Substitutions in an antibody Fv designed against a MarR-family regulator

A glutamate at the start of a helix, approached by several heavy-chain side chains at once, is the most distinctive residue of this site. The target is a MarR-family DNA-binding transcriptional regulator from Oscillospiraceae. Every structure and binding effect described here is predicted by computation, not measured.

Target sequence: MELNDCINFELNSVQNAVFNYFKGKLSPYDVTPIQYALLKCLWTEDMQTPTQLAQTLHLDTSSITGILARLEKKELIERIYNQQDRRSIHVHLLESGVALQKPIEDAIMEANKEIITGIDPEDYKFFRSQLKIIEANAKSK

Starting Fv: VH: QVQLVQSGAEVKKPGASVKVSCKAFGYNFTKRLTHWVRQAPGQGLEWVGWIYPEFGITNYAQKFQGRVTMTRDTSISTAYMELSRLRSDDTAVYYCARPYGGGNAYRIWGQGTMVTVSS VL: DIQMTQSPSSVSASVGDRVTIACRASESIINRLNWYQQRPGKAPQLLIYAASNLQSGVPSRFSGSGSGTDFTLTINSLQPEDFATYYCQQYGTLNLTFGGGTKLEIK

Backbone model:
């Protein structure tokens, strides 16, 4: 079996190319893909805890803390202690973080359309269904 | 000592334009939105729009689309609001304001700039 | 744009009275509402943020309540300095709007 015939290698190669493309789309707003994912959580529901964010993003607490620190330095979010429960920390979108929602979401929507250029819409739909089958087969072992 | 200091009063004729400045002190102007709010004599508060200085992103109230332009100079921490094709009902005090903290509320306001439009 | 209807437009009251001011949004804004006090010739000052949270330095006689579309500002035991105009302001969208204002006058 040639290396290029290995599905794990092919998927990793595609993933790397797609990731770098999306990273480039986000760079005009000084936001990395993982920072976008965290902001997306807050755009859906503000005032989440670091634990809630970690669960949604499938990351450990130390990784979330690092991402929050970088976003806080960019003044896109702040961490607020509840005065009645000082152990409770909530992550709040600053207005700067709210203002980035529309331009970033528009850029991501455009990037998703661009990355599938040249693929017939029905072929793309079929491709997505095949990815789900591959995922299910990998998980059944 | 967070502070917003605005340019002085202006008197204009109908059809002219006005450009009001708002200089920020004591915070990172580049990273925070600056809002503009106006109030005609004896009337209520009316939001005009905001600018995000770092990226130059703007958002204007629908009423002012096409007549207002918000800009900034980050090197001097100053925001600008230009209103064109002035008419007598644009006579108002124009405030810049900085939202921050809980509720993203307007906690810091400029002193206001009176713009009078008369023939 | 979200329309904010504020009522009453004016209230006459005496020192010591309890006053309630209402604000209604044309669609749900959850709790994304702020209240401001404005004295003549001055810029507005924040009283209440996120519907019910008292701003630091604001007297406890002020309180806010409500969620969704209906909100109230309550002033218990009016003081002479409370005679001013009050505005609600929504931030449920990026196109902000104010209520029409309520002028509180001495009786």
């Amino acid at each position: 079996m040639e290396l290029n015939d290995c599905i794990n290698f092919e998927l990793n190669s595609v993933q790397n190319a797609v990731f770098n493309y999306f990273k480039g789309k986000l760079s005009p707003y000084d936001v990395t893909p993982i920072q976008y994912a965290l902001l997306k959580c807050l755009w859906t529901e503000d005032m989440q805890t670091p634990t809630q964010l970690a669960q949604t993003l499938h990351l450990d607490t130390s990784s979330i803390t690092g991402i929050l620190a970088r976003l806080e330095k960019k003044e896109l979010i702040e961490r607020i202690y509840n005065q009645q429960d000082r152990r409770s920390i909530h992550v709040h979108l600053l207005e700067s973080g709210v203002a980035l929602q529309k331009p970033i979401e528009d850029a991501i929507m455009e990037a998703n359309k661009e990355i599938i250029t040249g693929i017939d819409p029905e072929d793309y739909k079929f491709f997505r269904s095949q990815l789900k089958i591959i995922e299910a087969n990998a998980k059944s072992k | 000592q967070v502070q917003l200091v605005q340019s002085g009063a202006e008197v204009k004729k109908p059809g002219a334009s006005v450009k009001v400045s708002c200089k920020a002190f004591g915070y990172n102007f580049t990273k925070r939105l600056t809002h503009w709010v106006r109030q005609a004599p004896g009337q209520g508060l009316e939001w005009v729009g905001w600018i995000y200085p770092e990226f130059g992103i703007t958002n204007y109230a629908q009423k002012f689309q096409g007549r207002v332009t918000m800009t900034r100079d980050t090197s001097i921490s100053t925001a600008y609001m230009e209103l064109s094709r002035l008419r007598s009902d644009d006579t108002a005090v124009y405030y810049c304001a900085r939202p921050y903290g809980g509720g993203n509320a307007y906690r810091i306001w400029g002193q206001g700039t009176m713009v009078t439009v008369s023939s | 744009d979200i329309q904010m209807t504020q009522s009453p437009s004016s209230v006459s009251a005496s020192v010591g009275d309890r006053v309630t001011i209402a604000c209604r949004a044309s669609e749900s804004i959850i709790n994304r509402l702020n209240w401001y006090q404005q004295r003549p010739g001055k810029a507005p000052q924040l009283l209440i943020y996120a519907a019910s949270n008292l701003q630091s330095g604001v007297p406890s006689r002020f309180s806010g309540s409500g969620s969704g579309t209906d909100f109230t500002l309550t002033i218990n035991s009016l003081q002479p300095e409370d005679f001013a105009t009050y505005y609600c302001q929504q931030y449920g969208t990026l196109n902000l709007t104010f209520g029409g204002g309520t002028k509180l006058e001495i009786k």

Numbering is sequential along each chain, without an antibody scheme. Initially, that glutamate, target Glu95, meets heavy-chain Leu33, His35, Pro99 and Asn104. Each variant is made from and compared with the working design, the best so far.

With heavy-chain p.Arg32Tyr and p.Trp50Met, predicted association with the target deteriorates sharply. In the starting design, heavy-chain Arg32 in CDR-H1 forms a salt bridge with target Glu75, and Trp50 in CDR-H2 rests against target Ala99. The variant gives up a positive charge and a broad ring together, and it cannot be placed reliably enough to read new contacts.

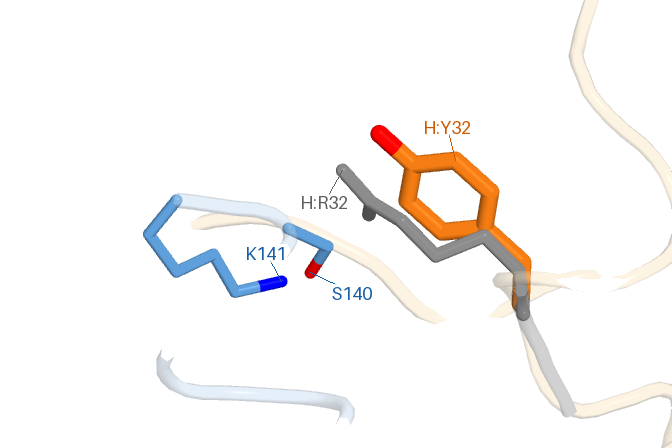
Heavy-chain p.Arg32Tyr near target Ser140 and Lys141, with the old binder overlaid on the new pose, the old side chain gray, the new one orange and target residues blue. Each close-up shows one of several predicted models, with close polar atoms joined by dashes; the text counts only contacts that most of the models share.

Modeling suggests that heavy-chain p.Leu33Gln greatly loosens binding. Leu33 in CDR-H1 lies against target Glu95, Ser96 and Ala99, whereas the glutamine variant has no dependable binding geometry. A polar amide is probably a poor replacement for a hydrocarbon pressed against this helix.

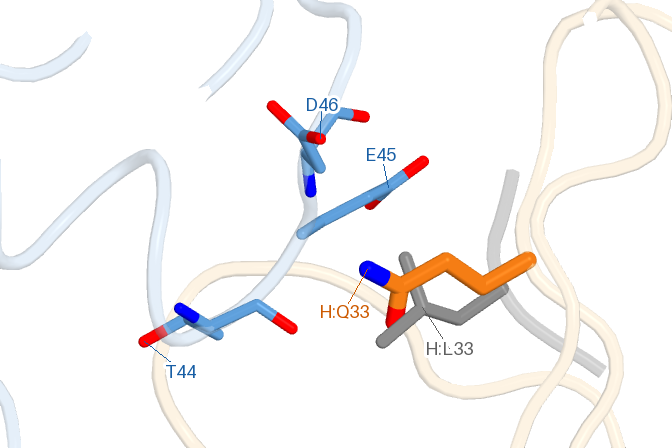
Heavy-chain p.Leu33Gln near target Thr44, Glu45 and Asp46, with the old binder overlaid on the new pose.

The variant with heavy-chain p.Arg32Asn and p.Tyr52Leu is dropped, as it is predicted to bind worse. Asparagine reduces the salt bridge with target Glu75 to a hydrogen bond. In CDR-H2, leucine keeps the tyrosine's contact with target Leu100 but loses target Ser96. Added contacts, from heavy-chain Asn28 to target Glu75 and from heavy-chain Asn104 to target Leu93 and Leu94, apparently do not compensate. Either substitution could be responsible.

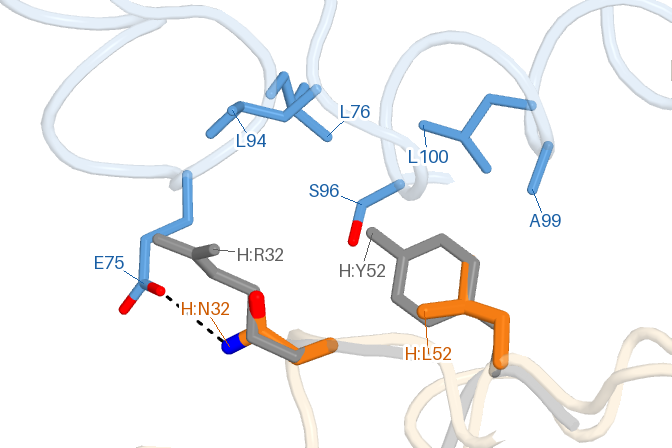
Heavy-chain p.Arg32Asn and p.Tyr52Leu with target Glu75, Ser96 and Leu100.

With heavy-chain p.Tyr52His and p.Asn104Asp, computed association becomes much weaker. The tyrosine covers target Ser96 and Leu100, while Asn104 in CDR-H3 touches target Glu95 and hydrogen-bonds to its backbone. A smaller, more polar ring and a new negative charge arrive together, and the resulting complex is too uncertain to show which matters.

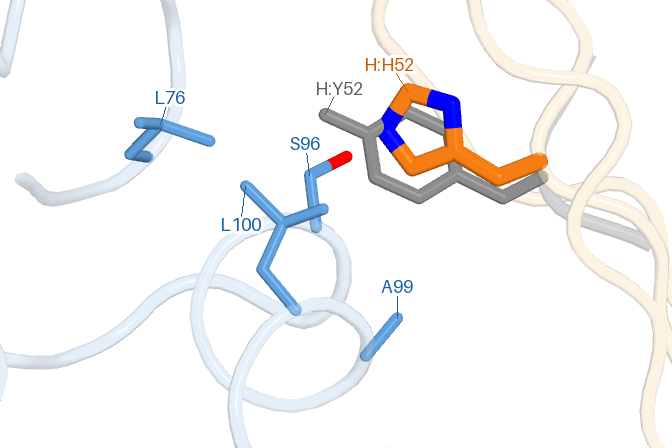
Heavy-chain p.Tyr52His with target Leu76, Ser96, Ala99 and Leu100.

Modeling suggests that heavy-chain p.Arg32Ser with p.Phe55Tyr loosens binding considerably. Serine cannot maintain the salt bridge to target Glu75, and tyrosine adds a hydroxyl to a CDR-H2 ring nestled among target Pro28, Tyr29, Asp30 and Leu100. Both changes could be costly, but no trustworthy arrangement emerges for inspection.

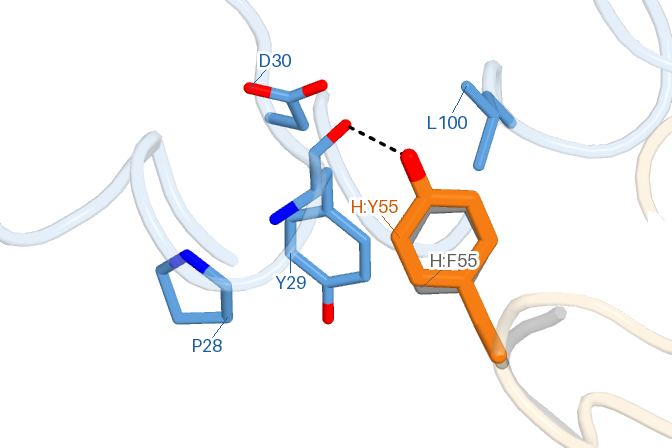
Heavy-chain p.Phe55Tyr with target Pro28, Tyr29, Asp30 and Leu100.

The heavy-chain p.Glu54Lys variant is predicted to bind better and becomes the working design. The original CDR-H2 glutamate holds its negative charge close to Asp30 in a target loop. Lysine instead lies against that aspartate and forms a salt bridge, so the gain probably comes from turning repulsion into attraction. Heavy-chain Lys31 also acquires a hydrogen bond to the backbone of target Lys73.

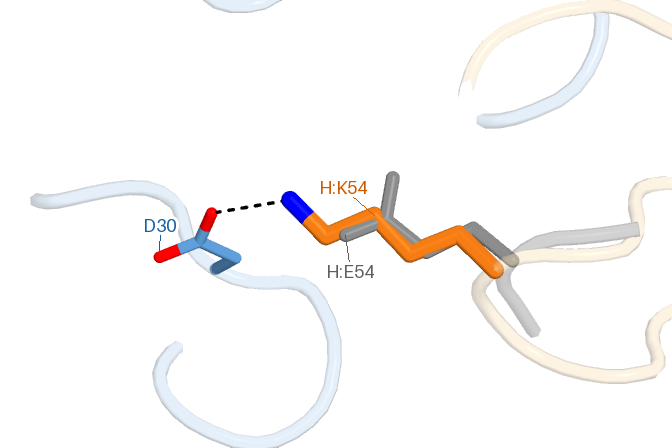
Heavy-chain p.Glu54Lys with target Asp30.

With heavy-chain p.Arg32Met, predicted association falls steeply. Methionine is long and flexible but uncharged, and in place of the salt bridge it only grazes target Glu75 and Ser96. Elsewhere, the heavy-chain Lys31 backbone gains a hydrogen bond to target Ser96, while heavy-chain Ile57 loses its contact with target Tyr29. This lone substitution points to arginine's charge pairing as an important part of the interface.

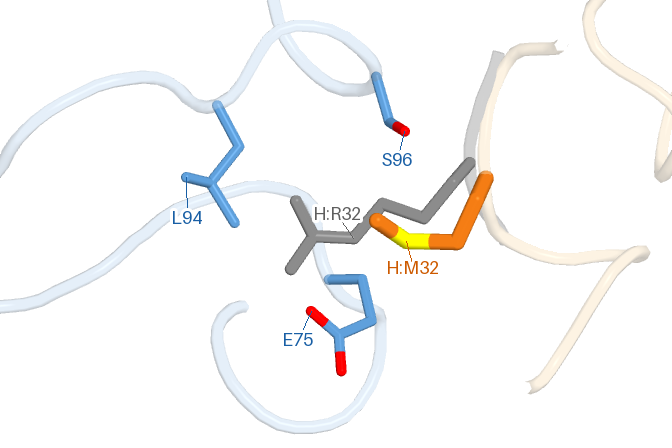
Heavy-chain p.Arg32Met with target Glu75, Leu94 and Ser96.

The modeled complex suggests that heavy-chain p.Trp50Met, now made alone, loosens binding. Tryptophan covers target Ala99, which methionine scarcely reaches, and heavy-chain Ile57 again parts from target Tyr29. Because alanine projects so little from a helix, the binder probably has to supply the bulk that closes the gap.

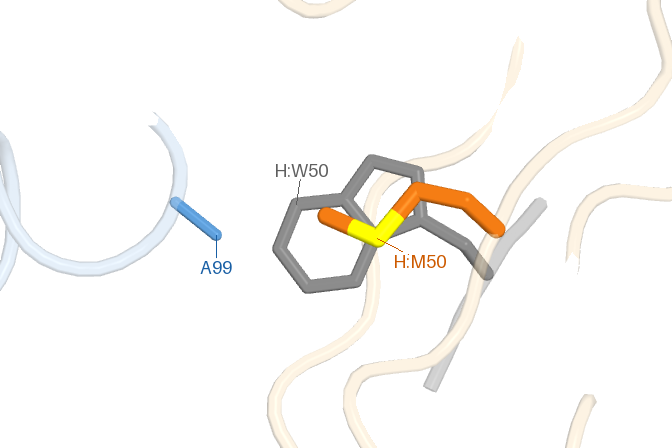
Heavy-chain p.Trp50Met with target Ala99.

The variant with heavy-chain p.Lys31His and p.Arg32Tyr is set aside, with far worse predicted binding. Histidine stays against target Glu75 and makes a backbone hydrogen bond to target Ser96, but lacks lysine's bond to the target Lys73 backbone. Tyrosine touches and hydrogen-bonds to target Glu75 without a salt bridge. Neutral contacts seem inadequate replacements for positive charge here, although the two effects cannot be separated.

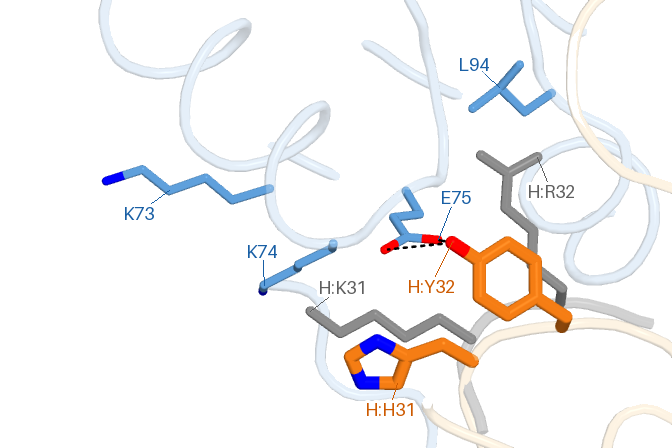
Heavy-chain p.Lys31His and p.Arg32Tyr with target Lys73, Lys74 and Glu75.

With heavy-chain p.Leu33Asn, modeled association deteriorates severely. Leucine's fit against target Glu95, Ser96 and Ala99 gives way to a complex with no reliable orientation. Asparagine is branched like leucine and only somewhat smaller, which suggests that polarity is much of the problem.

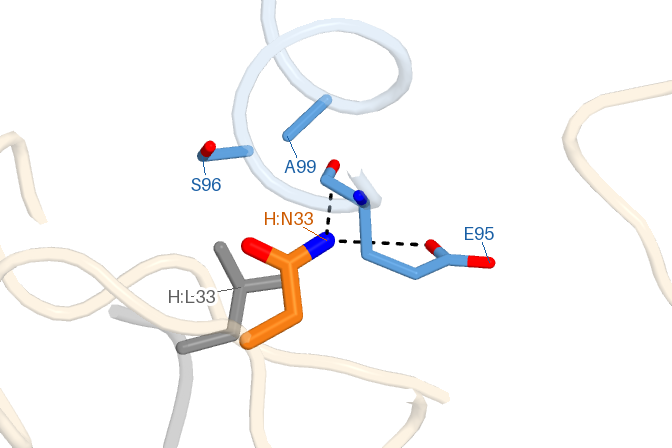
Heavy-chain p.Leu33Asn with target Glu95, Ser96 and Ala99.

Modeling indicates that heavy-chain p.Asn28Tyr with p.Leu33Ser greatly weakens binding. Asn28 in CDR-H1 only brushes target Glu75, whereas the leucine sits directly on the target helix. Neither replacement can be positioned with confidence. The result fits the other polar replacements of this leucine, though the tyrosine may contribute.

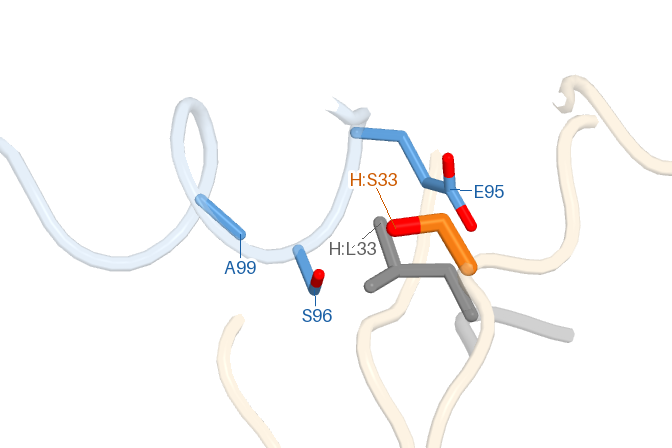
Heavy-chain p.Leu33Ser with target Glu95, Ser96 and Ala99.

The heavy-chain p.Tyr52Arg variant is discarded, since it is expected to bind much worse. It exchanges the ring lying on target Ser96 and Leu100 for a long, charged side chain, and its placement on the target is unresolved. This uncharged patch may offer little to repay the cost of stripping water from arginine.

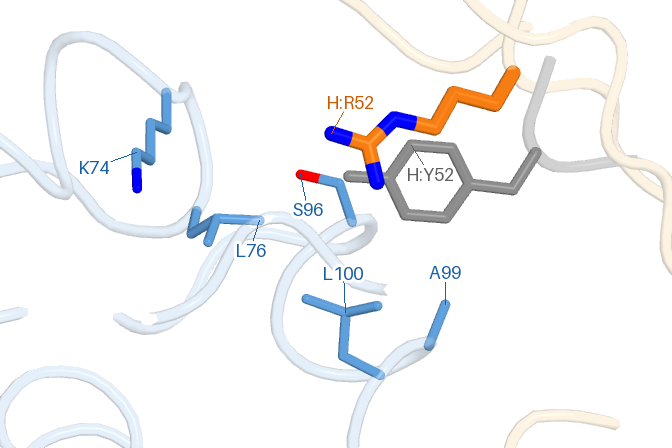
Heavy-chain p.Tyr52Arg with target Lys74, Leu76, Ser96 and Leu100.

With heavy-chain p.Tyr52Leu and p.Ile57Leu, predicted association improves, and both substitutions join the working design. In CDR-H2, Leu52 keeps contact with target Ser96 but not target Leu100, and position 57 moves from target Tyr29 to Pro103. The backbones of heavy-chain Lys31 and Gly103 gain hydrogen bonds to target Ser96 and Glu78, respectively, and heavy-chain Arg32 settles against target Glu75. Meanwhile, heavy-chain Leu33 leaves target Ala99, and heavy-chain Pro99 leaves target Glu95. The leucines may let the loops seat differently, but neither can be credited alone.

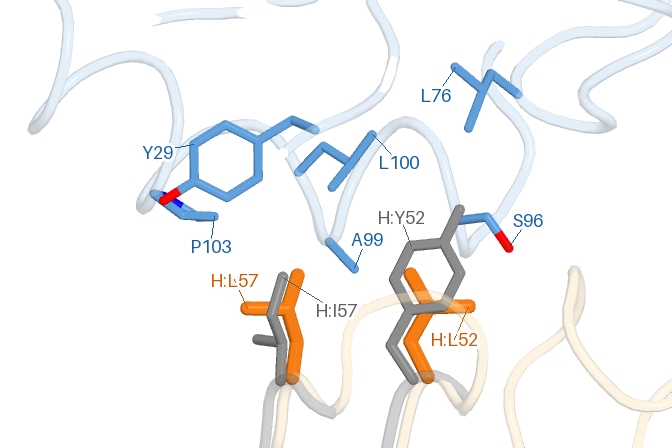
Heavy-chain p.Tyr52Leu and p.Ile57Leu with target Tyr29, Ser96, Leu100 and Pro103.

The modeled complex suggests that heavy-chain p.Asn104Asp tightens binding, and it is carried forward. By this stage the asparagine simply rests on target Glu95. Aspartate contacts both target Leu94 and Glu95 and hydrogen-bonds to the latter's backbone. Backbone amides at the start of a helix are good partners for a carboxylate, which may outweigh repulsion from the nearby glutamate. The earlier loss with this substitution may therefore reflect the accompanying heavy-chain p.Tyr52His or the different surrounding sequence.

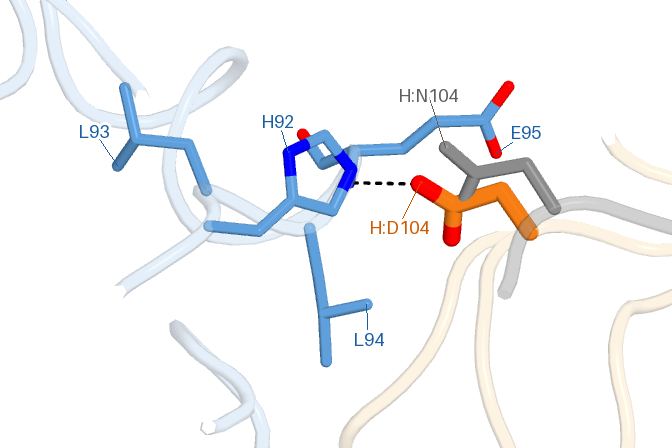
Heavy-chain p.Asn104Asp with target His92, Leu93, Leu94 and Glu95.

The heavy-chain p.His35Tyr variant is not retained, because its computed binding is worse. His35 in CDR-H1 hydrogen-bonds to target Glu95, which the larger tyrosine hardly contacts. That glutamate gains a salt bridge with heavy-chain Arg32 and a hydrogen bond from the heavy-chain Leu33 backbone. However, heavy-chain Leu52, Phe55 and Gly103 lose their respective contacts with target Ser96, Pro28 and Glu78, suggesting that the extra bulk disturbs the wider fit.

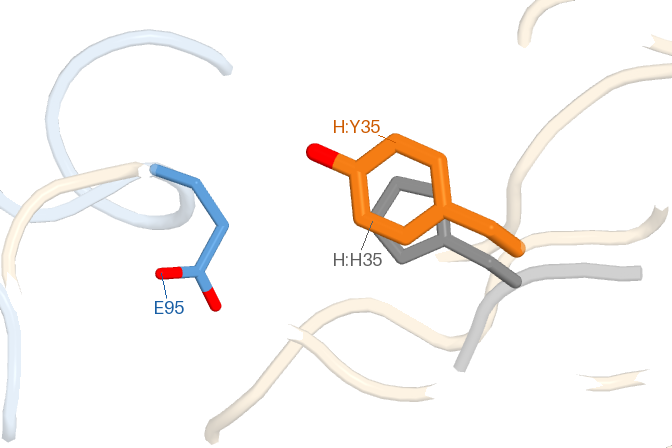
Heavy-chain p.His35Tyr with target Glu95.

The best design overall carries heavy-chain p.Tyr52Leu, p.Glu54Lys, p.Ile57Leu and p.Asn104Asp. It is predicted to bind far better than the starting Fv, and its interface is modeled with confidence.

Final Fv: VH: QVQLVQSGAEVKKPGASVKVSCKAFGYNFTKRLTHWVRQAPGQGLEWVGWILPKFGLTNYAQKFQGRVTMTRDTSISTAYMELSRLRSDDTAVYYCARPYGGGDAYRIWGQGTMVTVSS VL: DIQMTQSPSSVSASVGDRVTIACRASESIINRLNWYQQRPGKAPQLLIYAASNLQSGVPSRFSGSGSGTDFTLTINSLQPEDFATYYCQQYGTLNLTFGGGTKLEIK

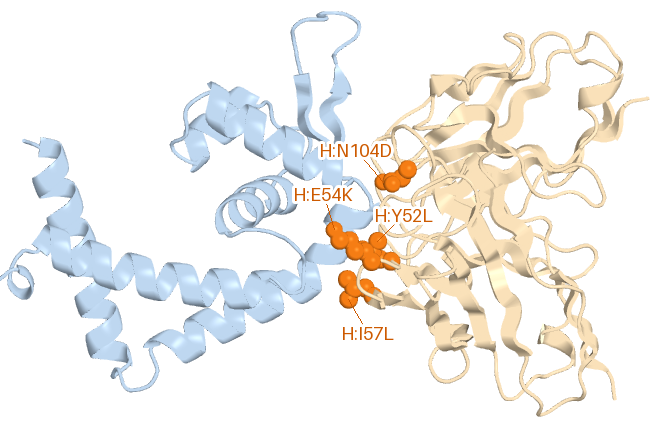
The whole final complex, with the target pale blue, the binder pale orange and side chains that differ from the start as orange spheres.

The predictions favor a binder that meets this target's outlying acidic residues with positive charge: heavy-chain Arg32 at target Glu75, with heavy-chain Lys31 alongside, and heavy-chain Lys54 at target Asp30. Around target Glu95 they favor hydrogen bonding, from heavy-chain His35 and Tyr106 and, to its backbone, from heavy-chain Asp104. The helix and neighboring loop call for nonpolar surface, with heavy-chain Leu33 on target Glu95 and Ser96, heavy-chain Trp50 on target Ala99, heavy-chain Phe55 between target Pro28 to Asp30 and Leu100, and the paired heavy-chain leucines at 52 and 57. Light-chain Arg32 pairs with target Asp46 and light-chain Leu94 lies along the helix, although these, like heavy-chain Tyr106, are untested by substitution.

On the heavy chain, the predictions argue against a neutral residue at 32, a polar one at 33, tyrosine's bulk at 35, the slimmer methionine at 50, arginine at 52 and a negative charge at 54.